Designing a nanobody against a bacterial acylphosphatase

A proline near the start of a helix marked the site on this target, a bacterial acylphosphatase. Beyond it lay small, oily and charged side chains, and alongside ran an exposed strand.

Target sequence: MERLAVRFTGLVQGVGFRMTAQAVAKDLRLTGWVRNEADGSVLMHVQGPPEVLARCLEQIPRKTFGRVDNAQSSPLPVERDETGFEIRH

Starting nanobody: QVQLVETGGGLVQAGGSLRLSCAASGRLFGLLPVAWFRQAPGTEREFVALISFLGRTNYADSVKGRFVISRDNDKNMAYLQMNSLKSEDTAIYYCGASNSWERDGYGNADQYDYWGQGTQVTVSS

Residues are numbered sequentially along each chain, without an antibody scheme. Every structure here was modelled, and every effect on binding came from a calculation rather than an experiment.

At the outset, the binder's CDR1 loop lay near target Pro50, CDR2 rested on the helix, and CDR3 followed the strand from target Asp69 to Ser73. Each mutant was built on the best design so far, the current lead, and compared with it.

The first mutant combined L31V and L54M. Binder Leu31 had touched target Leu4, Pro50, Leu53 and Ala54, while binder Leu54 had touched target Ala54, Arg55 and Glu58. The predicted effect was neutral, and the starting design stayed. The valine traded target Pro50 for Leu57, and the methionine shifted to target Pro61. Either both changes mattered little or they cancelled.

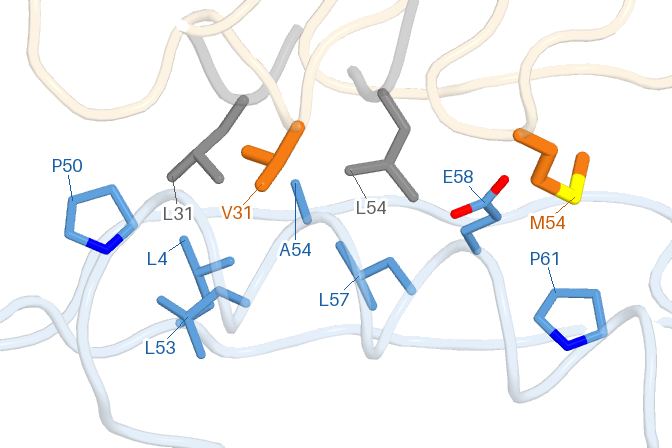
L31V and L54M near target Leu4, Leu57 and Pro61, with old side chains gray, new ones orange and target residues blue. Dashes in these pictures mark polar contacts in a single prediction; a bond that most other predictions lack is treated as absent in the text.

Next came L31Y, in the same oily patch, with R56K, where the binder's arginine had formed a salt bridge to target Glu58. The predicted effect was negative. The model could not place this mutant reliably, so crowding by the tyrosine was only a guess.

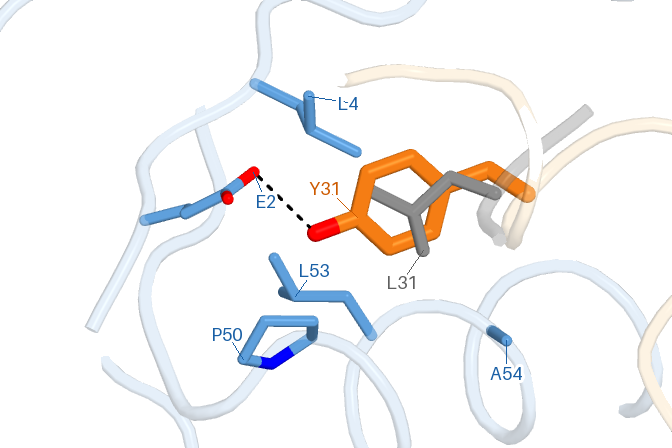
L31Y near target Leu4, Pro50 and Leu53.

L31V was then paired with S52Y, replacing a binder serine that had grazed target Glu58. Here too the predicted effect was negative. No dependable pose emerged, but since valine had been tolerated before, suspicion fell on the bulky tyrosine.

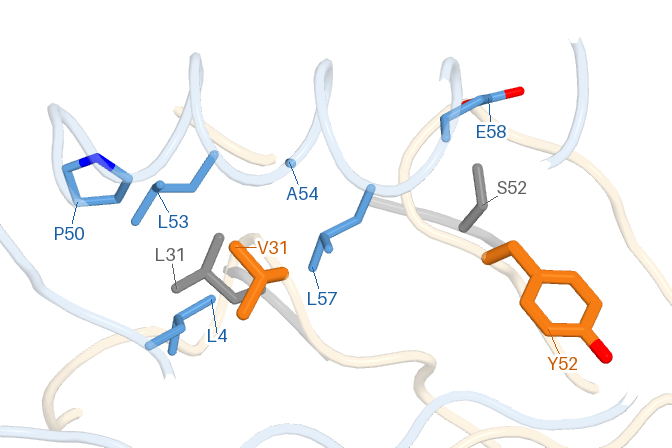
L31V and S52Y near target Leu53, Leu57 and Glu58.

L31F and L54K replaced the binder leucines that met target Leu4 and Arg55, respectively. A strongly negative effect was predicted. The binding geometry was too uncertain to show whether the ring or the charge was responsible.

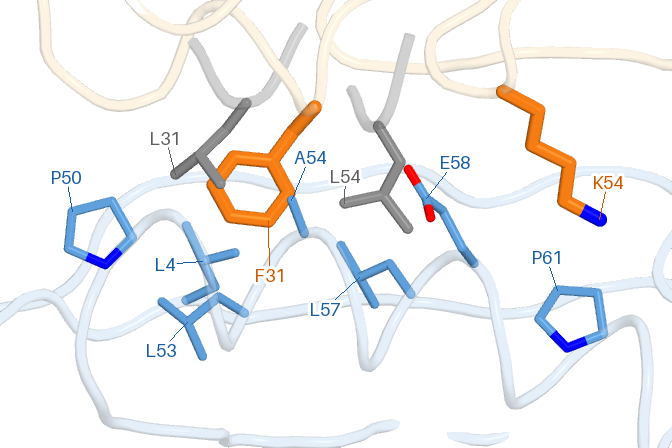
L31F and L54K near target Leu4, Ala54 and Glu58.

Another mutant joined L31V to G30A, where the binder's glycine had made no lasting contact. The predicted effect was positive, and this became the current lead. The alanine reached target Pro50, the valine reached target Leu57, and binder Leu28 picked up target Leu4. The two small side chains seemed to share the patch well, with alanine covering the proline that valine had left.

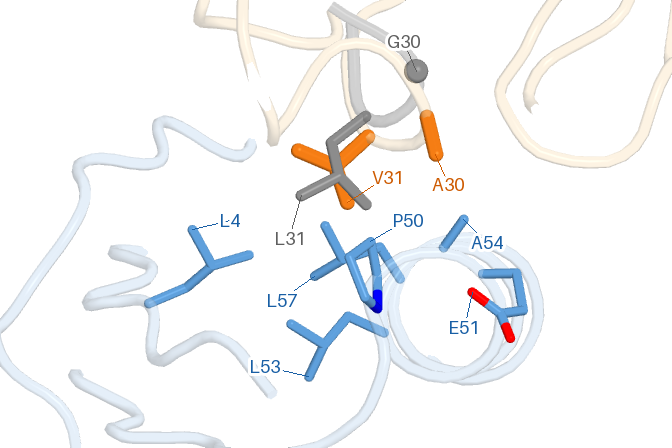
G30A and L31V near target Pro50, Leu53 and Leu57.

A30W enlarged that alanine on target Pro50, while E102K replaced a binder glutamate hydrogen-bonded to target Asn70. Their predicted effect was negative. The tryptophan spread onto target Glu2 and Leu53, but its CDR1 neighbors lost packing on those same residues, as though displaced. The lysine only brushed the strand.

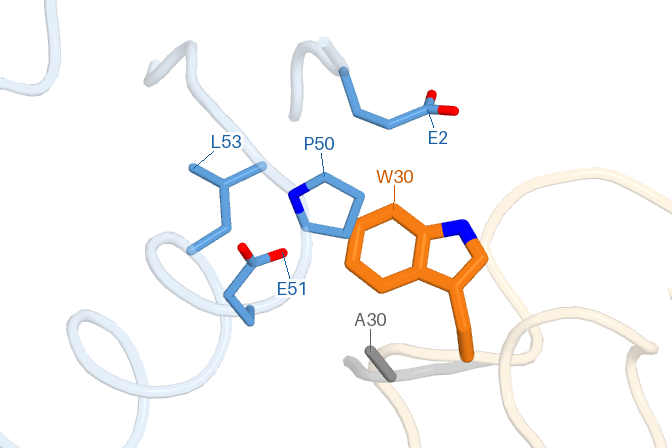
A30W near target Glu2, Pro50 and Leu53.

R56Y and S100F came next. Binder Arg56 had paired with target Glu58 and lain against the like-charged Arg62, and binder Ser100 had rested on target Gln72. The effect was predicted to be negative. The phenylalanine added packing on target Asn70, but the tyrosine scarcely reached the target, and losing the salt bridge may have outweighed the gain.

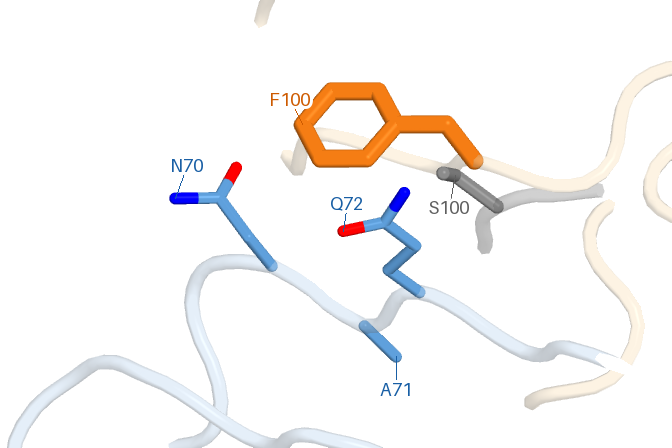
S100F near target Asn70, Ala71 and Gln72.

F53Y added a hydroxyl to the binder ring lying on target Ala54 and Leu57, and E102Y replaced the glutamate bonded to target Asn70. The predicted effect was strongly positive, making this the current lead. The tyrosines packed on target Leu57 and Asn70, respectively, and binder Trp101 gained packing on target Ala71. These modest shifts did not explain so large a gain, and neither change could be credited alone.

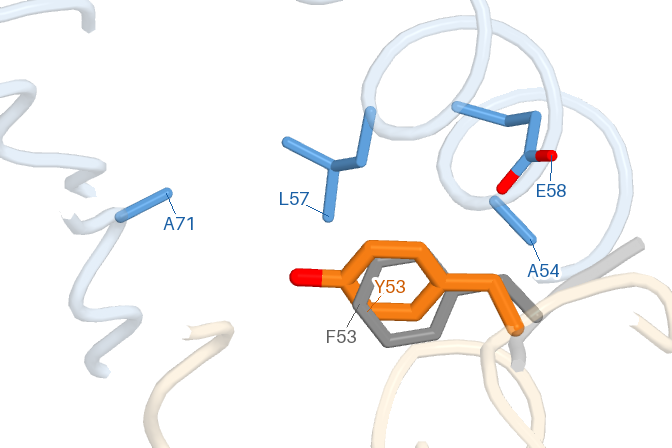
F53Y near target Ala54, Leu57 and Glu58.

A30L, at target Pro50, was tried with Y53F, which took the hydroxyl off the ring on target Leu57. The prediction was a strongly negative effect. Both residues kept those partners, yet binder Leu54 lost target Ala54 and Arg55. The larger leucine or the missing hydroxyl may have altered how the loops sat.

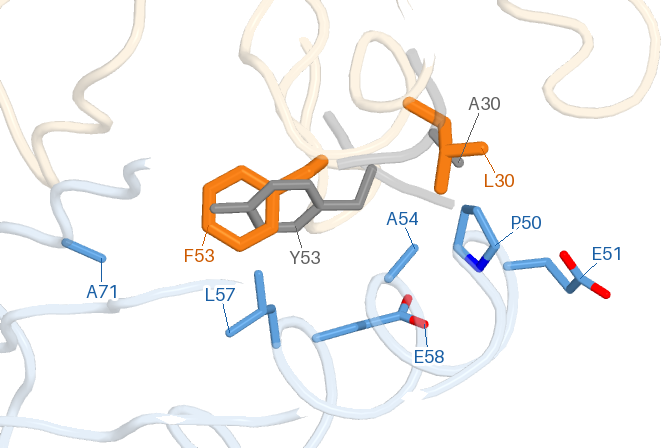
A30L and Y53F near target Pro50 and Leu57.

Y53I and Y102T removed the binder rings on target Leu57 and Asn70. This pair also had a large negative predicted effect. The isoleucine still reached target Leu57, but the threonine hardly met the strand, and binder Ala30 and Leu54 lost helix contacts. The smaller side chains perhaps gave too little support.

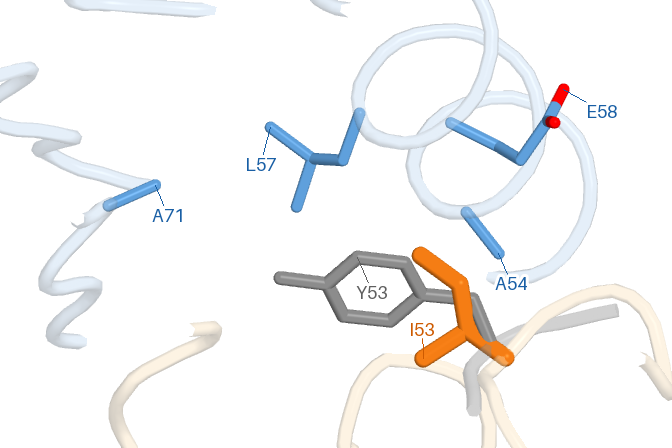
Y53I near target Ala54, Leu57 and Glu58.

R27H replaced the binder arginine salt-bridged to target Glu2, and V31F the valine among target Leu4, Leu53, Ala54 and Leu57. The predicted effect was sharply negative. The histidine offered a hydrogen bond in place of the salt bridge. The phenylalanine lay toward target Glu2 and Pro50, and both it and binder Tyr53 missed target Leu57, suggesting a poor fit for the ring.

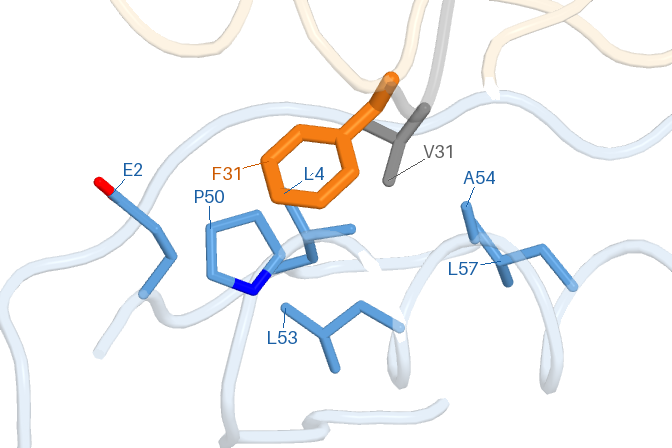
V31F near target Glu2, Leu4, Pro50 and Leu57.

V31L restored leucine in that patch, while L54A shortened the binder side chain on target Ala54, Arg55 and Glu58. A large negative effect was predicted. The new alanine only skimmed target Glu58. The leucine gave up target Leu57 for Pro50, which binder Ala30 lost, as if the two competed for space.

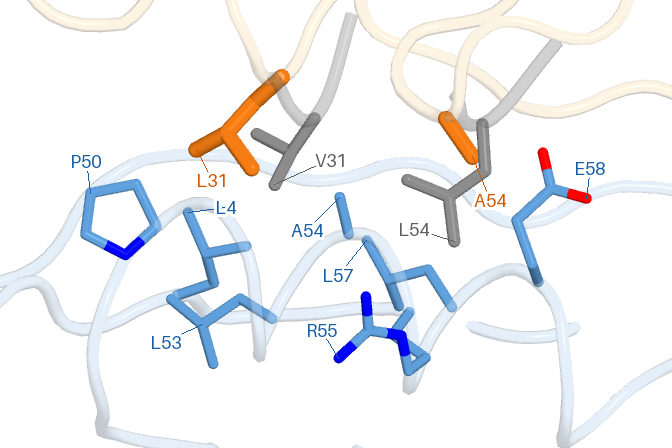
V31L and L54A near target Pro50, Leu57 and Glu58.

V31W, again in the oily patch, came with W101I. Binder Trp101 had packed on target Val68, Asn70 and Ala71 and hydrogen-bonded to the strand's backbone. The predicted effect was heavily negative. No trustworthy pose was found, though excess bulk in one place and lost packing in the other were both plausible.

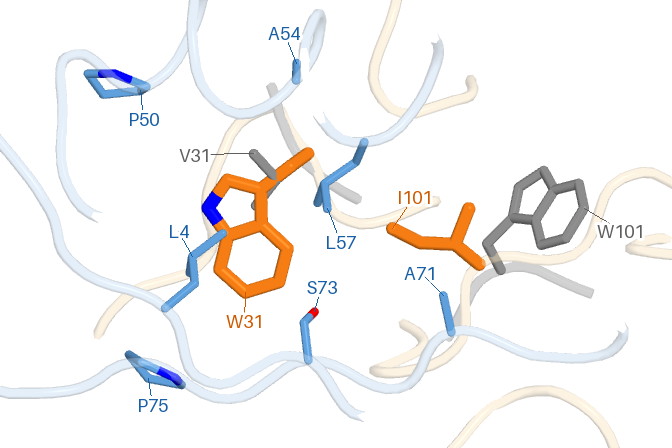
V31W and W101I near target Leu4, Leu57 and Ala71.

S100D changed a binder serine now lying loosely along target Asn70 to Gln72, and Y102L replaced the ring on Asn70. Together they had a strongly negative predicted effect. The aspartate hydrogen-bonded to target Asn70 and Ala71, but the leucine found no stable partner, and binder Trp101 lost its bond to Asn70. The new bonds apparently did not repay those losses and the cost of stripping water from a charge.

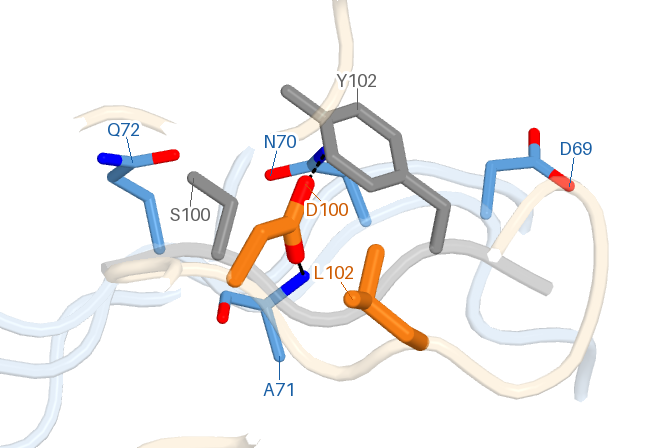
S100D and Y102L near target Asp69, Asn70 and Ala71.

S52G removed a binder side chain with no persistent contact, and L54A again trimmed the leucine on target Ala54, Arg55 and Glu58. The predicted effect was positive, and the mutant became the current lead. The glycine stayed clear of the target, the alanine packed on target Arg55 and Glu58, and binder Tyr53 gained Glu58. A slimmer loop may have settled closer to the helix. Given its earlier result beside V31L, L54A seemed to depend on its company.

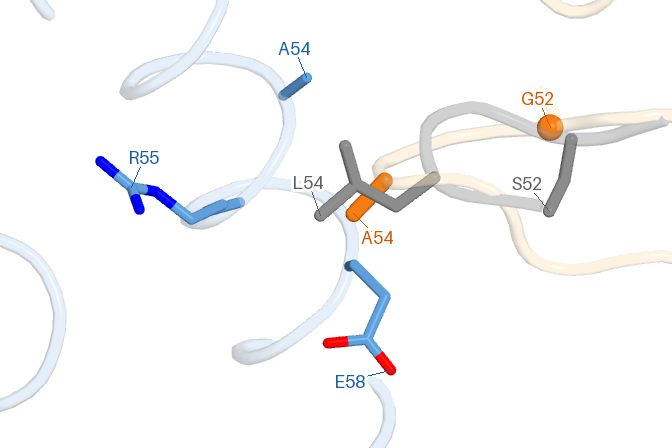
S52G and L54A near target Ala54, Arg55 and Glu58.

A30E and Y53R put charges where binder Ala30 had touched target Pro50 and Glu51, and binder Tyr53 had touched target Leu57 and Glu58. The effect predicted was strongly negative. The new glutamate sat near target Glu51, probably repelling it. The arginine lay on the nonpolar target Ala54 and Leu57 without forming a salt bridge.

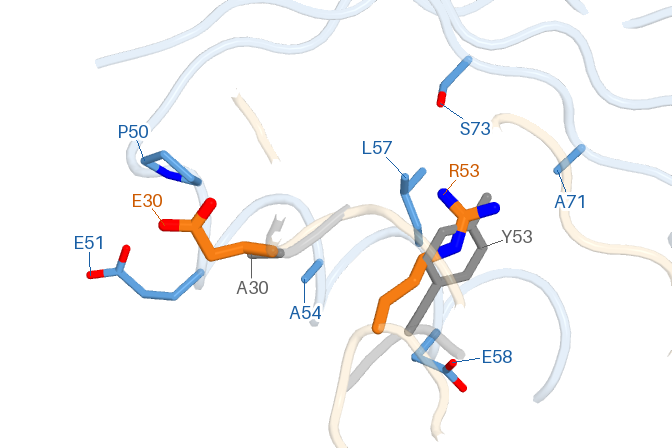
A30E and Y53R near target Pro50, Glu51 and Leu57.

S100D was also combined with Y102T, replacing the binder's loosely held serine and its ring on target Asn70. The predicted effect was large and negative. The pose was too doubtful to interpret, although the result matched the other mutants that gave up this tyrosine.

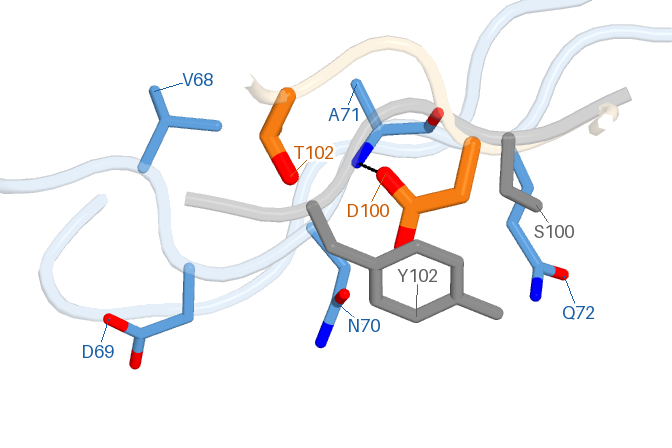
S100D and Y102T near target Asp69, Asn70 and Gln72.

The best design overall carried G30A, L31V, S52G, F53Y, L54A and E102Y. Its interface was modelled with confidence, and it was predicted to bind far better than the starting nanobody.

Final sequence: QVQLVETGGGLVQAGGSLRLSCAASGRLFAVLPVAWFRQAPGTEREFVALIGYAGRTNYADSVKGRFVISRDNDKNMAYLQMNSLKSEDTAIYYCGASNSWYRDGYGNADQYDYWGQGTQVTVSS

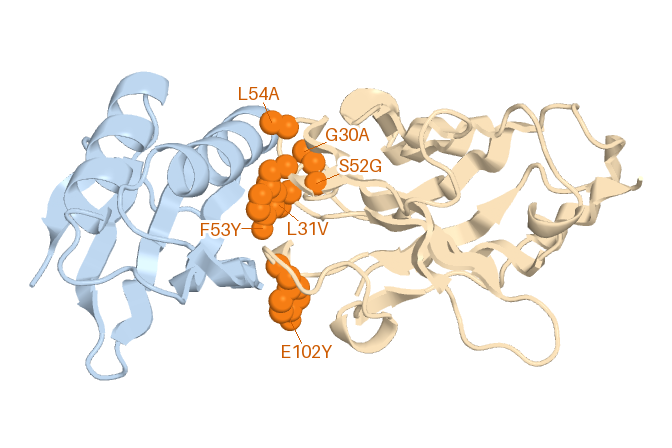
The final complex, with the target pale blue, the binder pale orange and the side chains that differ from the start as orange spheres.

What did this target want? With the caution that changes always came in pairs, the predictions favored small nonpolar residues on the patch formed by target Leu4, Pro50, Leu53 and Leu57: alanine at binder position 30 and valine at 31. Further along the helix, they favored tyrosine at binder position 53, flanked by glycine and alanine. They also favored keeping binder Arg27 and Arg56 opposite target Glu2 and Glu58.

Along the target's strand, the preferred design paired backbones through binder Asn99, Trp101 and Arg103, with the tryptophan ring on target Val68 and Ala71 and binder Tyr102 on target Asn70. The predictions argued against aromatic bulk at binder positions 30, 31 and 52, an acid beside target Glu51, phenylalanine or aspartate at binder position 100, and giving up either new tyrosine.